# Tuning a minibinder against Tetrahymena cytochrome c

The most distinctive residue at this site on Tetrahymena pyriformis cytochrome c is a cysteine, the second of the pair in its heme-attachment motif. An 81-residue helical minibinder was modeled against the surrounding surface. All structures and binding effects here were computed, and none was tested experimentally.

Target sequence: GPKEPEVTVPEGDASAGRDIFDSQCSACHAIEGDSTAAPVLGGVIGRKAGQEKFAYSKGMKGSGITWNEKHLFVFLKNPSKHVPGTKMAFAGLPADKDRADLIAYLKSV

Starting binder: SIEEERREIREELEDIRRELRALPEGDDEGYDELFRRLMRAQMRIAPYGRRFMDLQRLRTEILREMIEIAQRRGRPPFPNN

In silico complex, binder last:
């Protein structure tokens, strides 16, 4: 697969990450069960990108990414730059703390 | 000023929501344009992080409304390329 990014992910606050998820991700993603427009994000660490049956993840299939903290950290900053062709409707989280917090939340669920 | 930018973005989001709720059935180009406006608003919000969390929530509510409309119309919620 693609080379793991050479970054250090700061320690995140899962409670703050939940607020970020609710405010920015929850329109499309569920943590578990039925998801509206995009794949469920519970269990995302270790999952190969683009393997779900959602039509709007086609750009992800060609990436070869297996999600981990470092891949998510880089992806969430600018999703279209990191995975060209992604259809995820998200401008990104420019602040390191916000990305770390969201990742901590996603790991905790 | 930051508060002036917050007010301007809120007004645009409220305009988008109002227009979305008035969008004629079958007006796919109107839908696509409102989606692009919403994404441009998100790009204006993103640099401010949590200081504009209220605007992030409003944007997400509007995006949820757009997804519901797309599902009722049997179309994809995000514009194709």
């Amino acid at each position: 697969g693609p080379k793991e990014p050479e970054v250090t992910v700061p320690e995140g606050d899962a409670s703050a990450g939940r607020d970020i998820f609710d405010s920015q991700c929850s329109a499309c993603h569920a943590i578990e069960g039925d998801s509206t427009a995009a794949p469920v994000l519970g269990g995302v660490i270790g999952r190969k990108a683009g393997q779900e049956k959602f039509a709007y993840s086609k750009g992800m299939k060609g990436s070869g990414i297996t999600w981990n903290e470092k891949h998510l950290f880089v992806f969430l900053k600018n999703p279209s730059k990191h995975v060209p062709g992604t259809k995820m409707a998200f401008a990104g989280l420019p602040a390191d703390k916000d990305r770390a917090d969201l990742i901590a939340y996603l790991k905790s669920v | 000023s930051i508060e002036e930018e917050r007010r301007e973005i809120r007004e645009e989001l409220e305009d988008i929501r109002r227009e979305l709720r008035a969008l004629p059935e079958g007006d796919d180009e109107g839908y696509d344009e409102l989606f692009r406006r919403l994404m441009r608003a998100q790009m204006r919000i993103a640099p401010y992080g949590r200081r504009f969390m209220d605007l992030q929530r409003l944007r997400t509510e509007i995006l949820r409304e757009m997804i519901e409309i797309a599902q009722r119309r049997g179309r994809p919620p995000f514009p194709n390329n």

Each candidate was compared with the parent sequence, meaning the best design up to that point. Residues belong to the binder unless labeled as the target's.

## Candidate 1

The replacements were Gln42Tyr, Gln56His and Thr60Asn. Gln42 had touched target Phe90 and Ala91, Gln56 target Gln24, and Thr60 target Ser23 and Ala27. My guess from the models is that the trio strengthened binding, and it became the parent sequence.

Tyr42 and His56 kept the same partners. Asn60 traded a hydrogen bond to the backbone of target Ser23 for bonds to target Ser26 and the backbone of target Asp22 and Ala27. That network plausibly helped, although no replacement was isolated.

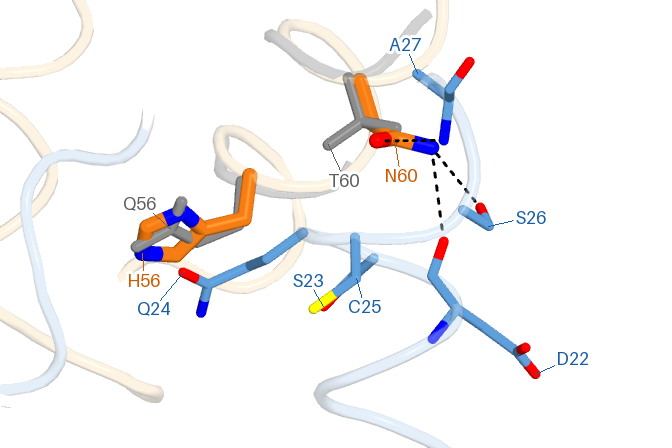
Thr60Asn and Gln56His, with old side chains gray, new ones orange, and target Asp22 through Ala27 blue. The close-ups each come from a single predicted structure, whose polar contacts are dashed; a bond that most other predictions lack is treated as absent in the text.

## Candidate 2

Asn60Trp changed that hydrogen-bonding residue, and Pro77Leu a loop residue with no lasting target contact. The pair was predicted to weaken binding greatly. No reliable pose emerged; perhaps the indole was too bulky for asparagine's place.

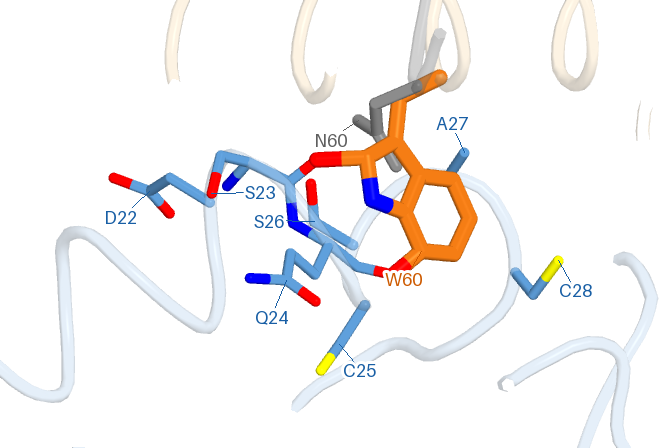
Asn60Trp beside target Asp22 through Cys28.

## Candidate 3

Arg50Trp replaced the salt-bridge partner of target Asp98 and Asp101, while Asn60Leu replaced the amide bonded to target Ser26. Under these replacements, predicted affinity moved sharply downward. The binder's placement became uncertain, possibly because both polar attachments turned hydrophobic.

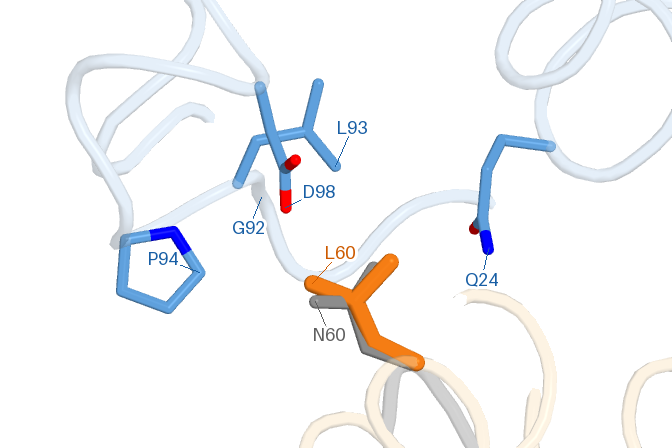
Asn60Leu, with the old binder overlaid on the new pose, near target Gln24, Pro94 and Asp98.

## Candidate 4

Glu19Arg, Asp54Pro and Glu61Asp changed residues that made no consistent contact with the target. My guess is that they weakened binding severely, as modeling gave no dependable complex. Direct contacts did not explain this.

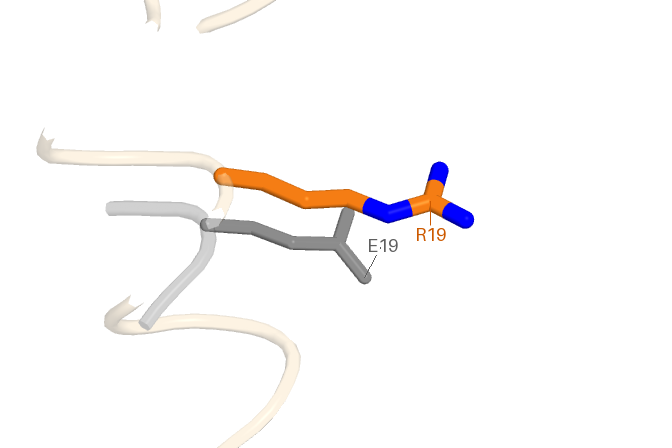
Glu19Arg, with the old binder overlaid on the new pose and no target residue close enough to draw.

## Candidate 5

Gly49Asn, His56Glu and Ile67His came together. Gly49 had grazed target Asp98, His56 had rested on target Gln24, and Ile67 on target Ala27, Cys28 and Ala37. The set was predicted to weaken binding greatly. Without a trustworthy pose, a polar ring on that small nonpolar patch was only one possible cause.

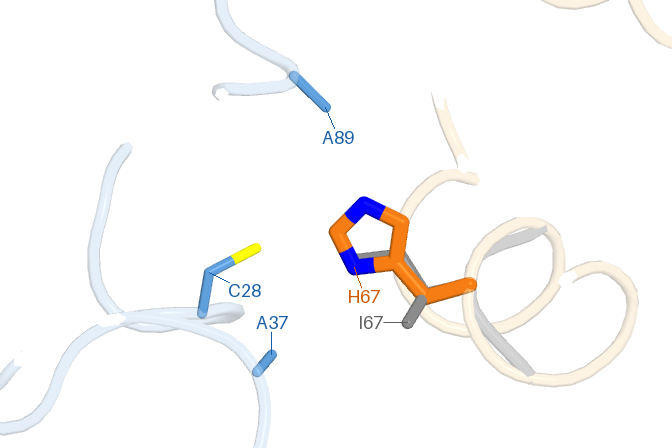
Ile67His near target Cys28, Ala37 and Ala89, with the old binder overlaid on the new pose.

## Candidate 6

Asp54Pro and Leu58Glu altered third-helix residues without steady target partners. Under this pair, predicted affinity moved slightly upward, and both were carried forward. Neither new residue engaged the target, so contacts offered no explanation. Pro54 was evidently tolerable here, making it an unlikely sole cause of candidate 4's decline.

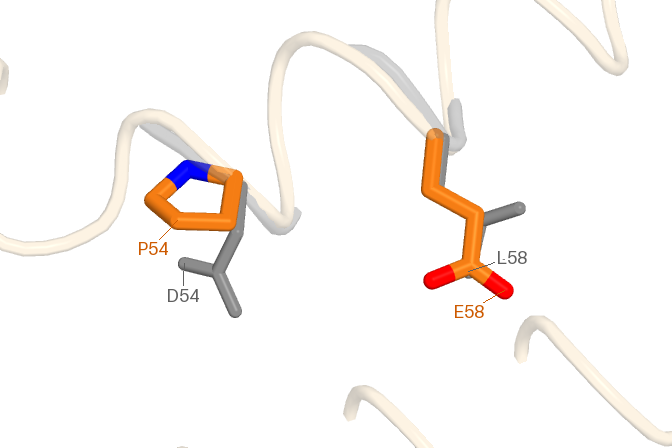
Asp54Pro and Leu58Glu, with no target residue within drawing range.

## Candidate 7

This candidate combined Tyr42Ala, Met43Glu and Ile67Phe. Tyr42 had packed against target Phe90 and Ala91, bonding to the latter's backbone; Met43 had touched target Ala91, and Ile67 the patch around target Cys28. My guess from the prediction is that binding weakened.

Ala42 and Glu43 only brushed target Ala91, while Phe67 kept isoleucine's partners. Losing the hydrogen bond or adding a bulky ring could have been responsible.

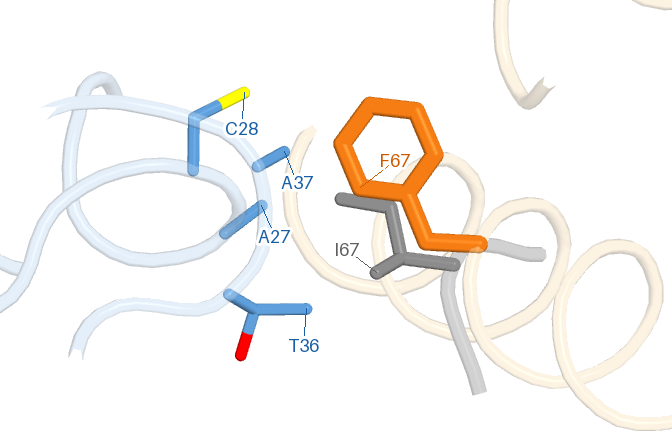
Ile67Phe with target Ala27, Cys28, Thr36 and Ala37.

## Candidate 8

Gln71Arg replaced a residue hydrogen-bonded to target Thr36, and Pro79Leu one with no regular partner. The pair weakened predicted binding. Neither new side chain held a target contact, and Arg59 lost its bond to the backbone of target Gln24. Those losses, or a floppier loop, may have mattered.

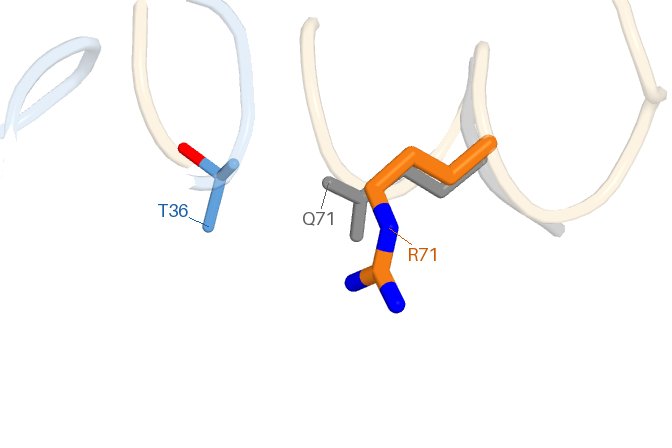
Gln71Arg and target Thr36.

## Candidate 9

Tyr42Asp and Met43Glu changed two neighbors of target Ala91, while His56Gln restored the original residue against target Gln24. Under these replacements, computed affinity hardly moved, and the parent sequence stayed.

Asp42 retained the backbone bond to target Ala91, Met39 took over packing against target Phe90, and Gln56 hydrogen-bonded to target Gln24. Arg59 lost its backbone bond, so gains and losses may have canceled.

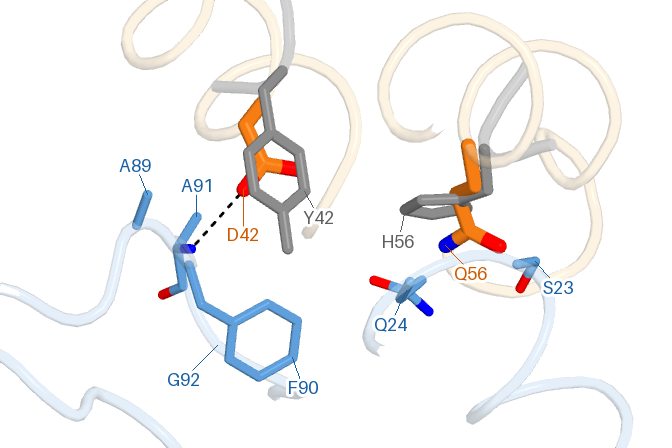
Tyr42Asp and His56Gln with target Gln24, Phe90 and Ala91.

## Candidate 10

Ile67Tyr changed the residue over target Ala27, Cys28 and Ala37, and Phe78Ile the one against target Ala89. My guess from the models is that they weakened binding.

Tyr67 left target Ala27 and bonded to the backbone of target Lys87, a residue Ile78 also touched. Arg50 lost both salt bridges, suggesting a costly shift across the interface.

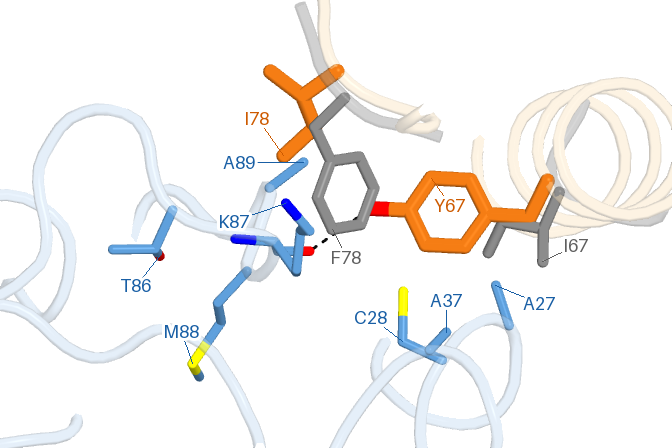
Ile67Tyr and Phe78Ile with target Cys28, Ala37, Lys87 and Ala89.

## Candidate 11

Phe35Val shortened a residue that skimmed target Ala89, and Gln71Leu replaced the amide bonded to target Thr36. Together they were predicted to weaken binding. Val35 made no steady contact, and Leu71 touched target Thr36 without the hydrogen bond. Arg57 and Arg59 also lost contacts, so the cost may have been spread out.

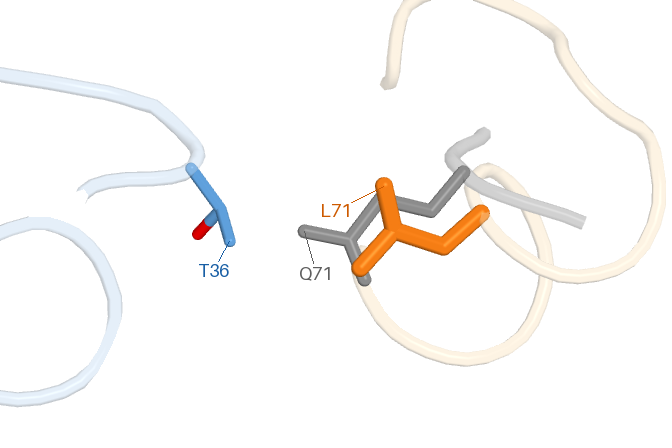
Gln71Leu beside target Thr36.

## Candidate 12

Tyr42Phe removed a hydroxyl from the residue bonded to target Ala91, and Asn60Thr reverted the residue bonded to target Asp22, Ser26 and Ala27. Under this pair, predicted affinity moved downward.

Phe42 preserved the packing but lost the hydrogen bond, while Thr60 went back to bonding the backbone of target Ser23. Poorer hydrogen bonding at either position could account for the drop.

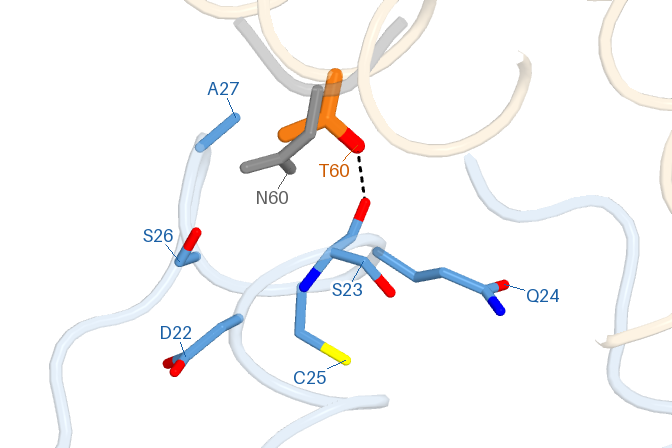
Asn60Thr alongside target Asp22 through Ala27.

## Candidate 13

Arg57Tyr and Arg59Ser replaced arginines that had, respectively, leaned on target Ser23 and bonded to the backbone of target Gln24. My guess is that they weakened binding, though this prediction was less certain.

Tyr57 reached target Asp22 and Ser23, but Ser59 had no stable partner. Tyr42 also came away from target Phe90 and Ala91, which may have been the greater cost.

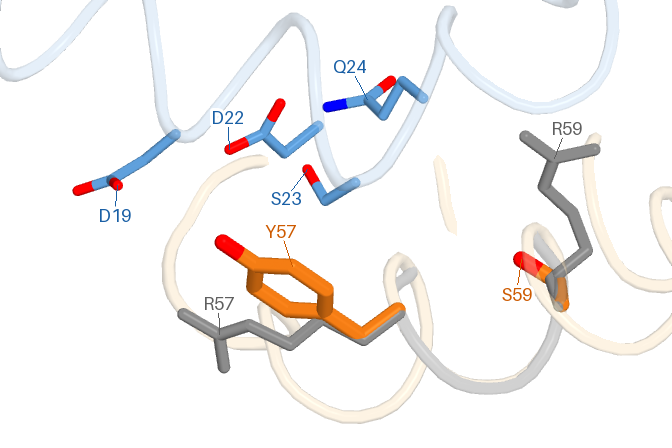
Arg57Tyr and Arg59Ser with target Asp19, Asp22, Ser23 and Gln24.

## Candidate 14

Tyr42Met, Asn60His and Ile67Leu changed the residues facing target Ala91, Ser26 and Cys28, respectively. The combination greatly weakened modeled binding.

His60 made extensive contacts from target Ser23 through Ala27, but Met42 lacked the backbone hydrogen bond and Leu67 missed target Ala37. Histidine may have been crowding the site, since a busier interface need not fit better.

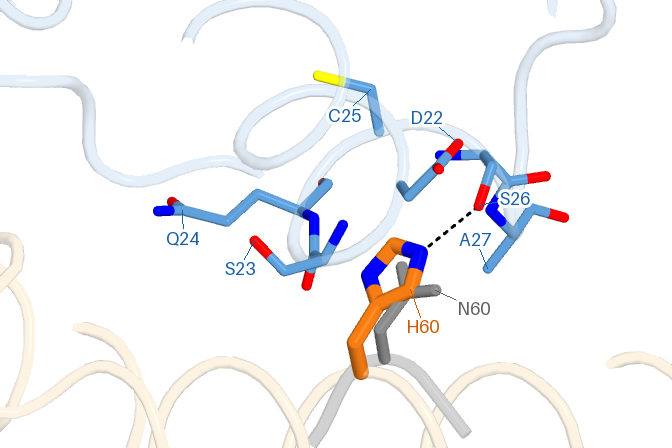
Asn60His against target Asp22 through Ala27.

## Candidate 15

His56Gln, Asn60Gln and Ile67Met altered the helix face that contacted target Gln24, Ser26 and Cys28. Under this set, expected affinity moved steeply downward. No convincing binding geometry emerged. Glutamine's extra methylene might have misplaced the amide at position 60, but the other replacements could share the blame.

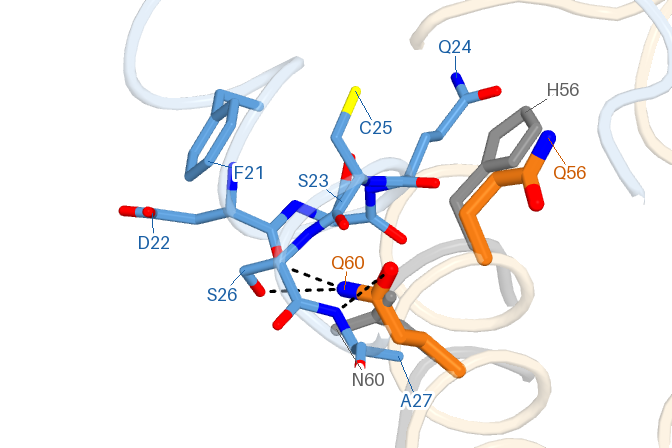
Asn60Gln and His56Gln with target Phe21 through Ala27.

## Candidate 16

Asn60Ala and Gln71Leu removed the amides bonded around target Ser26 and to target Thr36. My guess from the computation is that they weakened binding. Both new residues made only glancing contact, and Ile67 slipped off target Ala27. New hydrogen bonds from Tyr42 and Arg64 apparently failed to compensate.

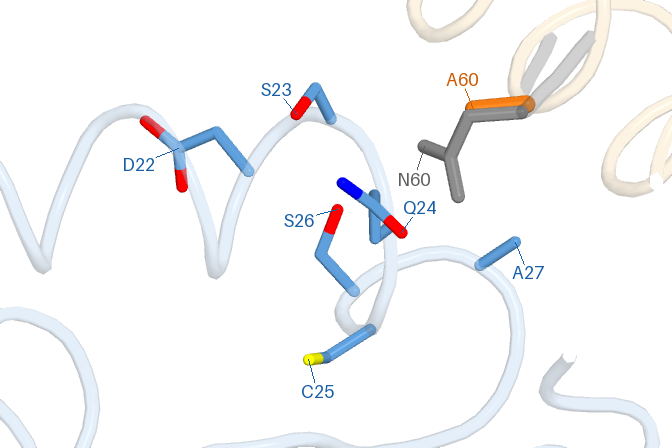
Asn60Ala near target Asp22 through Ala27.

## Candidate 17

Tyr42Asp and Met43Glu returned, now with His56 retained. Both old residues had touched target Ala91, and Tyr42 also target Phe90. The pair improved predicted binding and entered the parent sequence.

Asp42 kept the backbone bond to target Ala91, which Glu43 scarcely reached. Phe35 and Met39 gained packing on target Ala89 and Phe90, respectively, perhaps given room by the smaller Asp42, and His56 hydrogen-bonded to target Gln24. Candidate 9 differed only at position 56, so the comparison favored histidine over glutamine there.

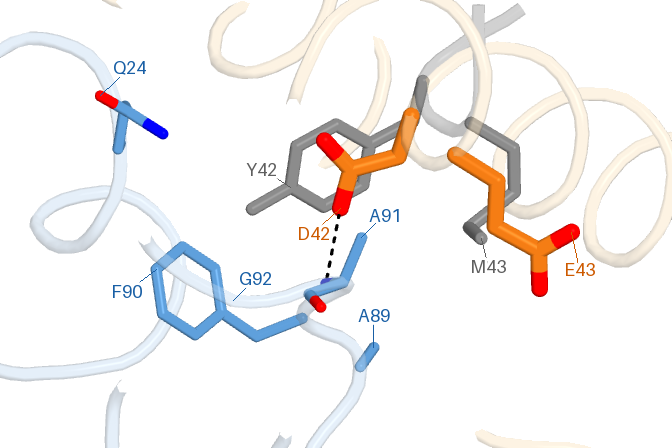
Tyr42Asp and Met43Glu with target Gln24 and Ala89 through Gly92.

## Candidate 18

Glu43Trp and Pro79Glu replaced residues in faint contact with target Ala91 and Lys87, respectively. Under these replacements, predicted affinity moved downward.

Trp43 packed against target Ala91 and Glu79 formed a salt bridge with target Lys87, but Leu63 lost target Cys28. Gains at the edges may have cost packing at the center.

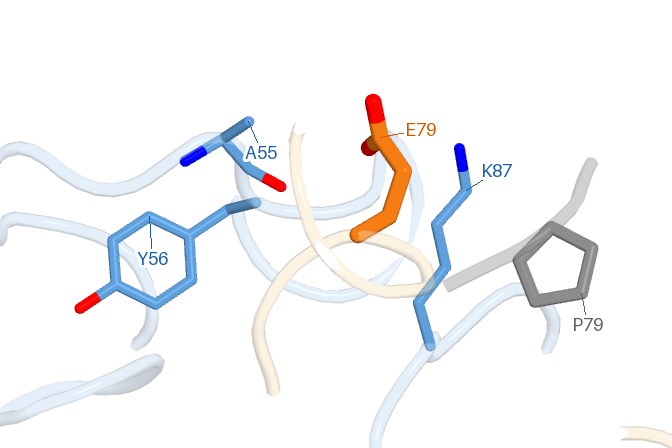
Pro79Glu near target Ala55, Tyr56 and Lys87, with the old binder overlaid on the new pose.

## What this target wants from a binder

Candidate 17 was the best overall, carrying Gln42Asp, Met43Glu, Asp54Pro, Gln56His, Leu58Glu and Thr60Asn. Its predicted binding was far better than the starting design's, with moderate confidence in the modeled interface.

Final binder: SIEEERREIREELEDIRRELRALPEGDDEGYDELFRRLMRADERIAPYGRRFMPLHRERNEILREMIEIAQRRGRPPFPNN

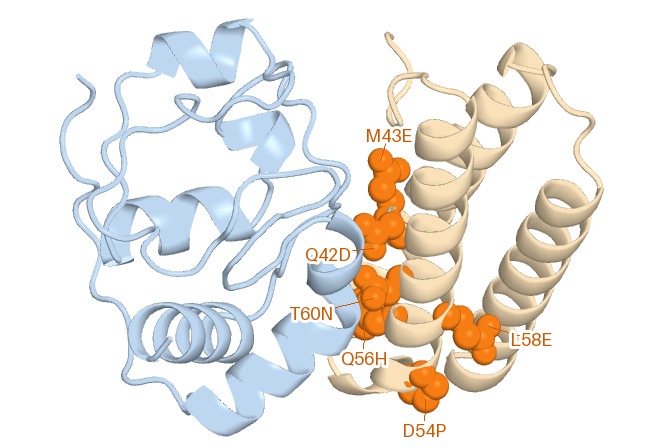
The final complex, with the target pale blue, the binder pale orange, and side chains differing from the start as orange spheres.

The predictions favored asparagine at position 60, a compact amide that bonded to target Ser26 and the nearby backbone, along with histidine at 56 against target Gln24. Beside them, hydrophobic Leu63, Ile67 and Phe78 surrounded target Cys28. Every candidate that replaced Asn60 or Ile67 fared worse, although each also carried other replacements.

At position 42, the favored designs kept a hydrogen bond to the backbone of target Ala91 and needed no aromatic ring, with Phe35 and Met39 supplying the nearby packing. Positively charged Arg50 met target Asp98 and Asp101, while Arg64 and Asn80 bonded to target Ser26 and Lys87, respectively.

The predictions argued against bulky or nonpolar residues at 60, rings at 67, and giving up the hydrogen bond at 42 or the glutamine at 71. They also gave no reason to chase extra contacts at the expense of the central fit.